# Side-chain swaps in a nanobody against a Protein Smg homolog

The nanobody covered a partly helical surface of the Protein Smg homolog from Alcaligenaceae. That surface took in the N-terminal helix, a nearby loop and parts of the C-terminal region, mixing acidic side chains with hydrophobic ones.

Target sequence: MYDVLVYVYENYFTPANCPKPEDLAVRLIAAGFEHDDIHDAMSWLHRLSVNTERQKVEQLTITTDATRVYNSYEQYKLGINGISFLYYMETSGALSPTMREAIINCALEAPQDTLILSEFKILALMVMWSQGQEINDLLLDELMQHSGTDEVVH

Starting nanobody (VHH): EVQLVESGGGLVRAGGSLRLSCAASLRGVSLLGYRIGWFRQDPGKEREFVAAIGIITGSTSYPDSVKGRFTISKDNARNAVYLQMNNLKPEDTAVYYCAVGRIPGRAPGEFAYWGQGTQVTVSS

A model of the two together, with the target as the first chain:
Amino acid sequence: MYDVLVYVYENYFTPANCPKPEDLAVRLIAAGFEHDDIHDAMSWLHRLSVNTERQKVEQLTITTDATRVYNSYEQYKLGINGISFLYYMETSGALSPTMREAIINCALEAPQDTLILSEFKILALMVMWSQGQEINDLLLDELMQHSGTDEVVH
Amino acid sequence: EVQLVESGGGLVRAGGSLRLSCAASLRGVSLLGYRIGWFRQDPGKEREFVAAIGIITGSTSYPDSVKGRFTISKDNARNAVYLQMNNLKPEDTAVYYCAVGRIPGRAPGEFAYWGQGTQVTVSS
């Protein structure tokens, strides 16, 4: 499913440019994605769209400087690396509490029992994309840094 | 700039195992939508897709001919991709190529960068 999410991100600058579900499925099949990958990605993208619209309607805003505490389900789903990534992004000033909660909520709806860090970062990217937020350079750098595509940066 | 170097090829008996390595250096490319793949080729035939892994996504893809026998993996610290080949058969004999292309391509024409290849020979 994560290859499909990346394809959507790269081919559609905003959610408004993304085709309707039936047209998107035709494009993904024509691109050569497997049925199960398309199904999982479109299911999650639907949940993403619902969550984004709910957040707009309810005008949810979180203002706190308190350290976030994670319950046992969140710890199992996100893993220590996912939680450490969220703390890093927060303390760097790159992640607001409102966006953090949006990312967590959407990640908990992913079909995997436990997310690996690269999967979680892609889900975070898609949440930011869904909300029309300018993609943070730190997030993109974190994706590249953990891909194993370059020598160690000094 | 893209540099791909395969290693780990050789002669092995049927039922044996072999691990191929692809040392990858990728610069000046947006890696988000890219995958590293393995192809194999018999003389006079087209290159056949064997496996791929998304550079950032980590998603794996295999044709039915190798599912359950071959496993692709990556090591981010070493900038390397591995192909673990188990239960090898004489029909797996080929030159194996590492390649880089865009997601979700499986056709050789969708891969822009290629290594020099490494020979795998499976004896009966």

Residues are numbered sequentially along each chain, not by an antibody scheme. All structures and outcomes here were computed from models of the interface, and none was measured. Every swap was made in the binder, and each variant was compared with the current lead, initially the starting nanobody.

## 1. I103G

Under I103G, predicted affinity for the target fell sharply. In CDR3, I103 had rested against target D3 and F33, and the variant could not be placed reliably on the target. Glycine removes that hydrophobic side chain and loosens the backbone, and either effect may have contributed.

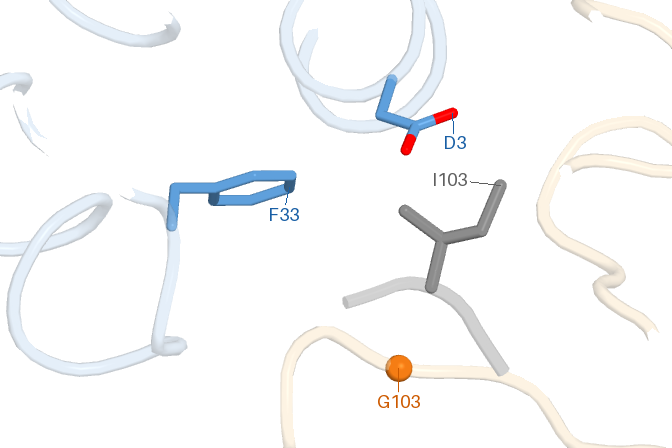
I103G laid onto the earlier pose, with the old side chain in gray, the new residue in orange and target D3 and F33 in blue. Dashes in these pictures mark polar contacts in a single prediction; some don't hold up in repeat predictions, and the text doesn't count them.

## 2. S59F

Given S59F, the model expected greatly diminished binding. This CDR2 serine had only grazed target Y2 and D3, and with phenylalanine no dependable binding arrangement emerged. There was probably too little room for an aromatic ring so near the target's first helix.

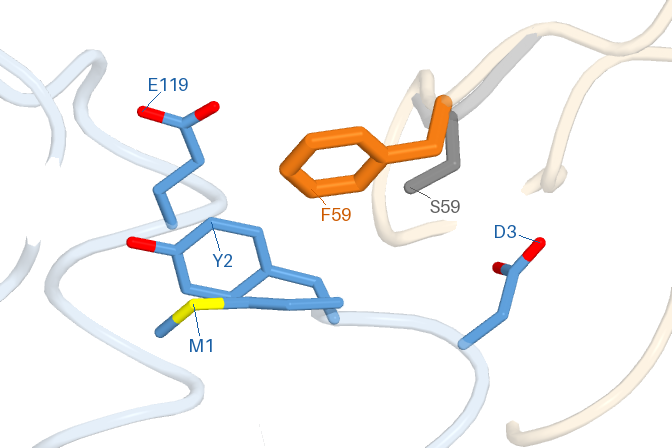
S59F laid onto the earlier pose, beside target M1, Y2, D3 and E119.

## 3. R35D/T57M/P104Y

Under R35D/T57M/P104Y, modelled binding was much worse, and the nanobody's position became uncertain. In CDR1, R35 had lightly touched target D3. In CDR2, T57 had hydrogen-bonded to D3 while nestling against target Y2, V6 and I122, and in CDR3, P104 had lain on target A31, G32 and F33. Charge repulsion, the lost hydroxyl or tyrosine's bulk could each have hurt, but their effects were not separated.

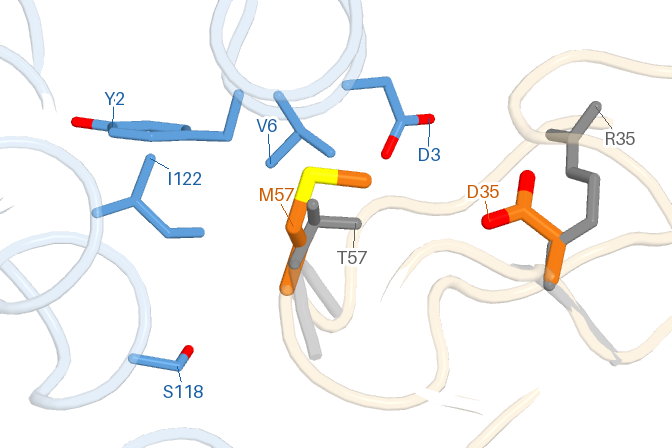
T57M and R35D laid onto the earlier pose, with target Y2, D3, V6, S118 and I122.

## 4. G54K

Under G54K, the predicted interface became far weaker. G54 in CDR2 had sat just within reach of target D3, but the lysine variant gave no convincing complex. Although lysine could in principle pair with that acid, the site probably needed glycine's small size or backbone freedom.

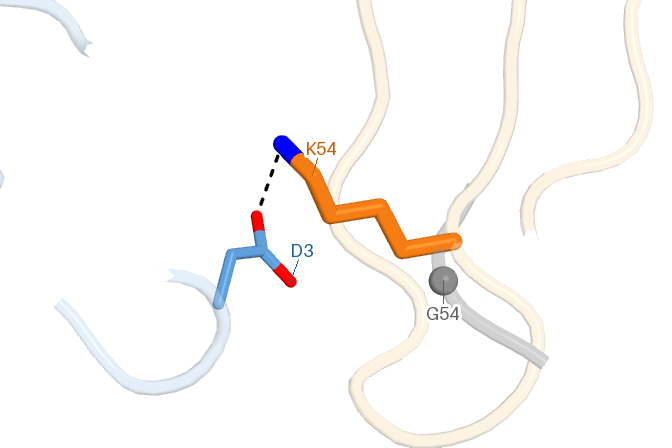
G54K beside target D3.

## 5. L32V

With L32V, predicted binding dropped steeply. L32 in CDR1 had leaned on target V6, Y9 and E10, whereas valine left the docking unresolved. Valine is also hydrophobic, but it is shorter and branches nearer the backbone, so it may have failed to reach the helix.

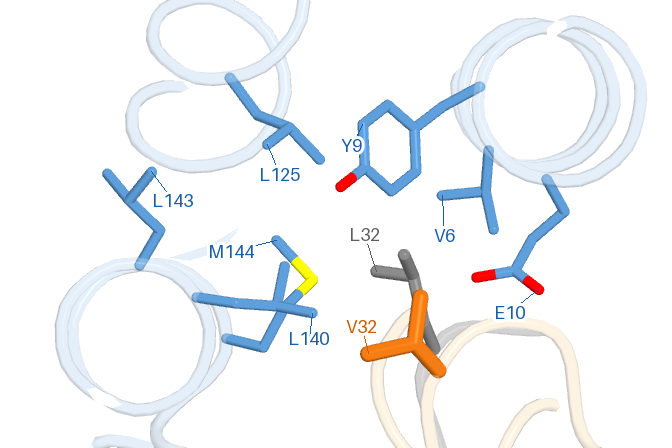
L32V among target V6, Y9, E10, L125 and M144.

## 6. L32R

Under L32R, computed affinity went down heavily, again without a trustworthy placement. Arginine had the length that valine lacked, and target E10 offered a possible partner, but it brought charge to a largely hydrophobic patch. Together, the two variants suggested that both leucine's shape and its nonpolar character mattered.

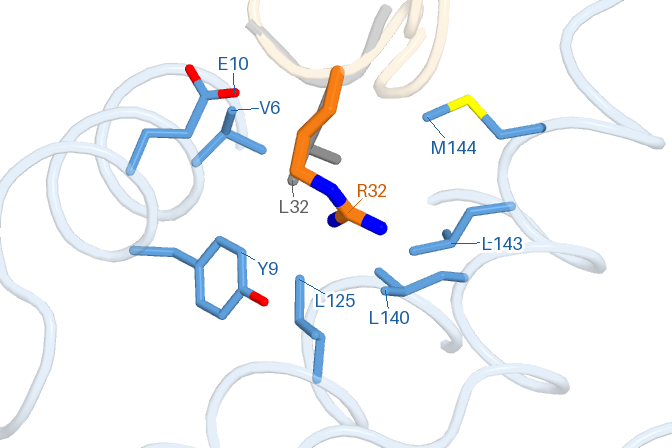
L32R laid onto the earlier pose, among target V6, Y9, E10, L125 and M144.

## 7. S30G/I55N/R106S

Given S30G/I55N/R106S, the model expected much poorer binding and settled on no clear arrangement. S30 in CDR1 had brushed target E10 and M144, I55 in CDR2 had skimmed target S147, and R106 in CDR3 had formed a salt bridge with target E34. Losing that charge pair was one plausible cause, though the other swaps could have disturbed their loops.

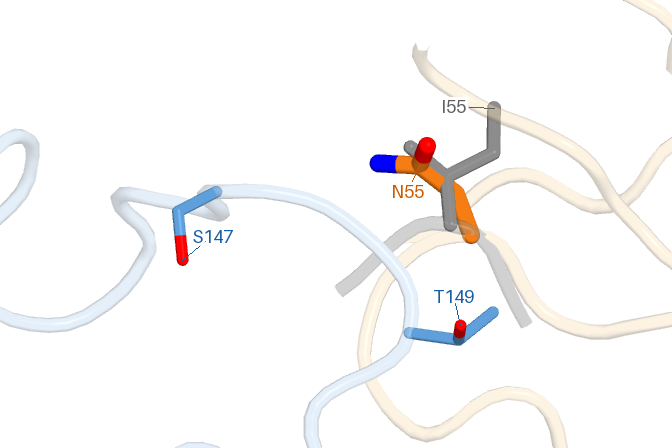
I55N near target S147 and T149.

## 8. R106K

Under R106K, predicted binding was better, and this variant became the current lead. Lysine kept the positive charge and the salt bridge to target E34, while elsewhere binder L31 lost its close contact with target M144. These contacts did not explain the gain.

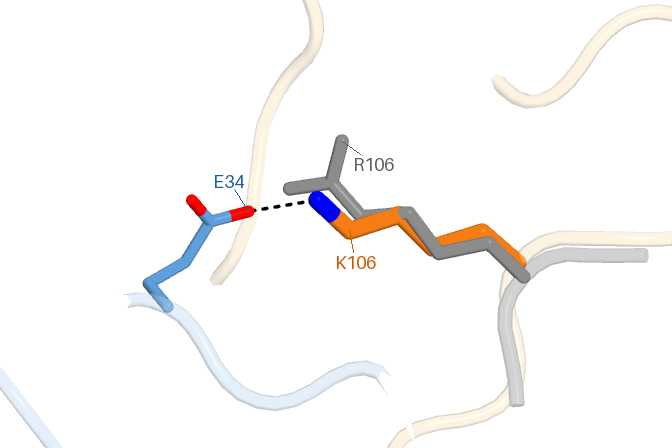
R106K beside target E34.

## 9. I103L

Under I103L, the modelled interface became weaker, so isoleucine stayed. Leucine still met target D3 but lost target F33, and the nanobody shifted. Since the two side chains are the same size, isoleucine's branching probably suited the aromatic ring better, a reading consistent with the larger loss for glycine.

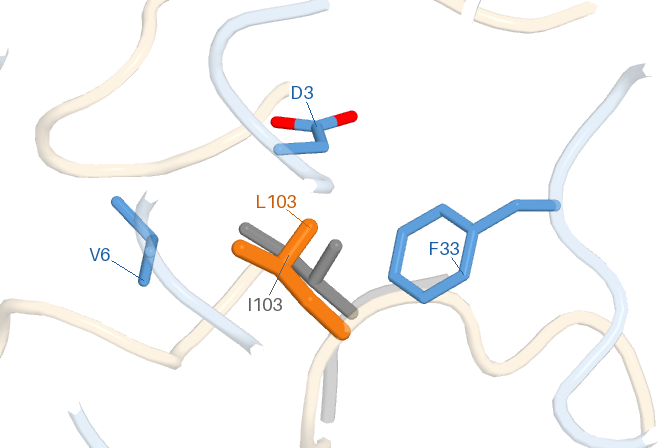
I103L with target D3, V6 and F33.

## 10. R27A/S59N/P104T

With R27A/S59N/P104T, expected binding fell a long way, and no reliable complex was predicted. R27 in CDR1 had lacked a consistent partner, S59 in the current lead had hydrogen-bonded to target D3, and P104 had covered target A31, G32 and F33. Losing proline's rigid ring or enlarging residue 59 might have been responsible, but no swap was isolated.

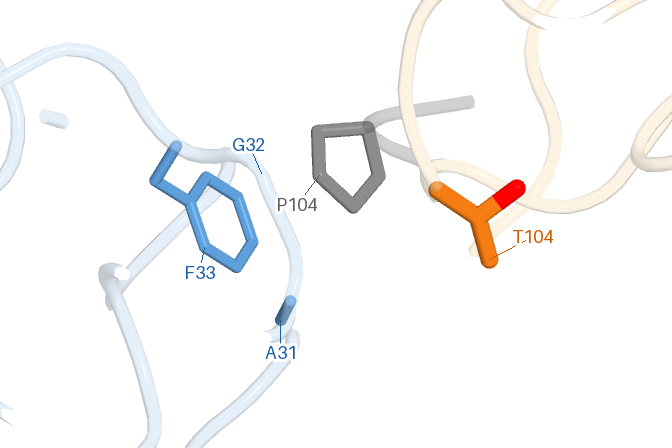
P104T laid onto the earlier pose, against target A31, G32 and F33.

## 11. S59G

Under S59G, predicted affinity went up, and the swap joined R106K in the current lead. Serine's hydrogen bond to target D3 gave way to a glancing contact, and the nanobody moved on the target. Extra room or flexibility in CDR2 may have outweighed the bond, which would also fit the poor result with phenylalanine.

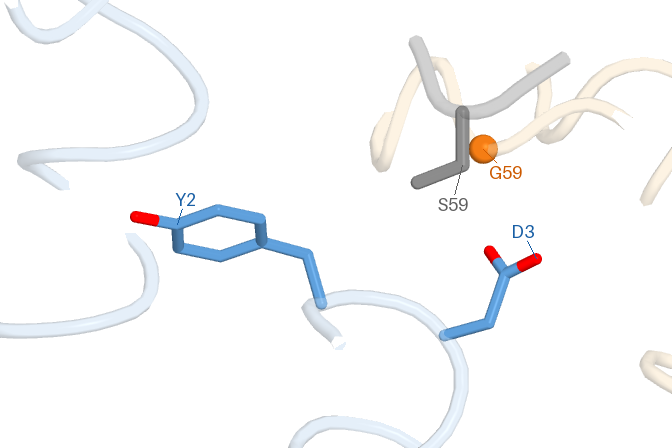
S59G beside target Y2 and D3.

## 12. R27N/L31M/S61A

Given R27N/L31M/S61A, the model expected improved binding, and all three swaps were carried forward. In CDR1, residue 27 had no lasting target contact before or after, and residue 31 lost a faint one with target M144. In CDR2, residue 61 lost a similarly faint contact with target E34. The contacts offered no clear reason for the gain, and no single swap could be credited.

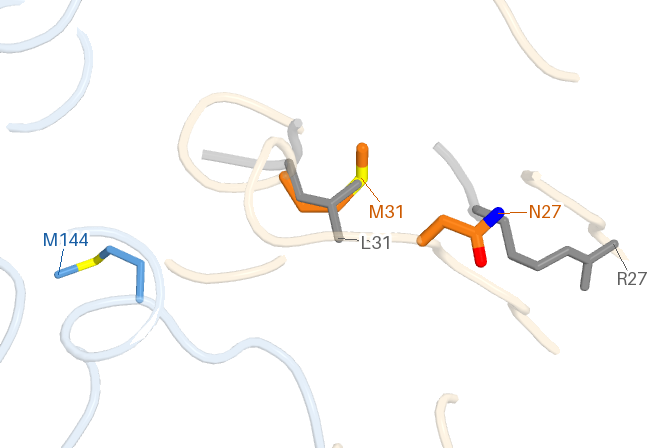
L31M and R27N, with target M144.

## 13. L26V

Under L26V, computed binding was essentially unaffected, and the current lead kept its leucine. L26 in CDR1 had only just reached target H146, and the shorter valine made no regular contact. That marginal touch apparently contributed little.

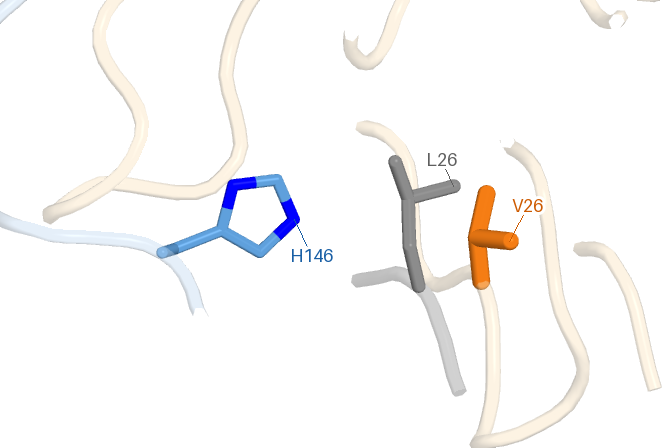
L26V near target H146.

## 14. G59S

Under G59S, the predicted interface became weaker, so glycine was retained. Restoring serine brought back the hydrogen bond to target D3 and moved the nanobody again. This agreed with variant 11 in a new background, and showed that an added hydrogen bond need not improve a modelled interface.

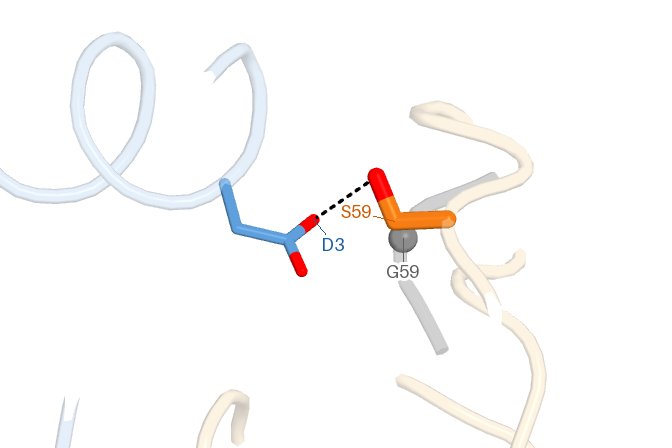
G59S beside target D3.

## 15. G28F

With G28F, predicted binding went down, and the swap was not kept. Neither residue at this CDR1 position engaged the target consistently, but binder I56 in CDR2 lost its backbone hydrogen bond to target S118. The ring may have acted indirectly, by changing how the loops sat.

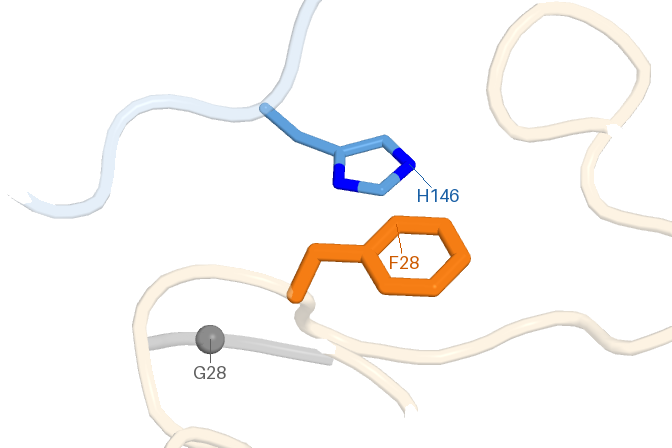
G28F near target H146, with the old binder laid onto the new pose.

## The resulting design

The best design was variant 12, which carried R27N/L31M/S59G/S61A/R106K. Its predicted binding was far better than that of the starting nanobody, and its interface was modelled with confidence.

Final sequence: EVQLVESGGGLVRAGGSLRLSCAASLNGVSMLGYRIGWFRQDPGKEREFVAAIGIITGGTAYPDSVKGRFTISKDNARNAVYLQMNNLKPEDTAVYYCAVGRIPGKAPGEFAYWGQGTQVTVSS

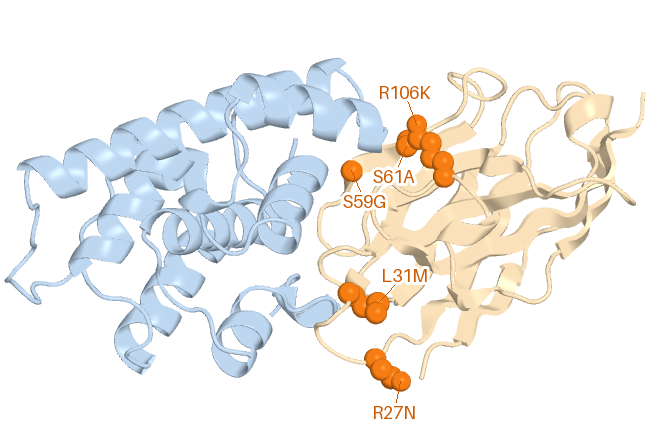
The whole final complex, with the target in pale blue, the binder in pale orange and side chains that differ from the start as orange spheres.

## What this target wants from a binder

The predictions favored closely fitted hydrophobic side chains, flanked by partners for the target's acids. In the final model, binder L32 lay against target V6, Y9 and M144, binder I103 against target D3 and F33, and binder P104 against target Y7, A31 and F33. Leucine at 32 and isoleucine at 103 had the clearest support, since even close relatives lowered predicted binding.

Target D3 was the polar hub, taking a salt bridge from binder R35 and a hydrogen bond from binder T57, which also fitted against target Y2, V6 and I122. Binder R102 paired with target E10, and binder I56 made a backbone hydrogen bond to target S118. The case for keeping positive charges at 35 and 102, threonine at 57 and proline at 104 rested mainly on these contacts, because none was swapped alone. Lysine was favored over arginine at binder position 106, although its salt bridge was not among the final model's main contacts. Binder framework residue D75 sat near target E151, a possible repulsion that went untested.

The predictions also favored glycine at binder positions 54 and 59, where CDR2 approached target D3. They argued against bulky replacements for the glycines at 28, 54 and 59, against a positive charge at 32, and against restoring serine at 59 merely to gain a hydrogen bond.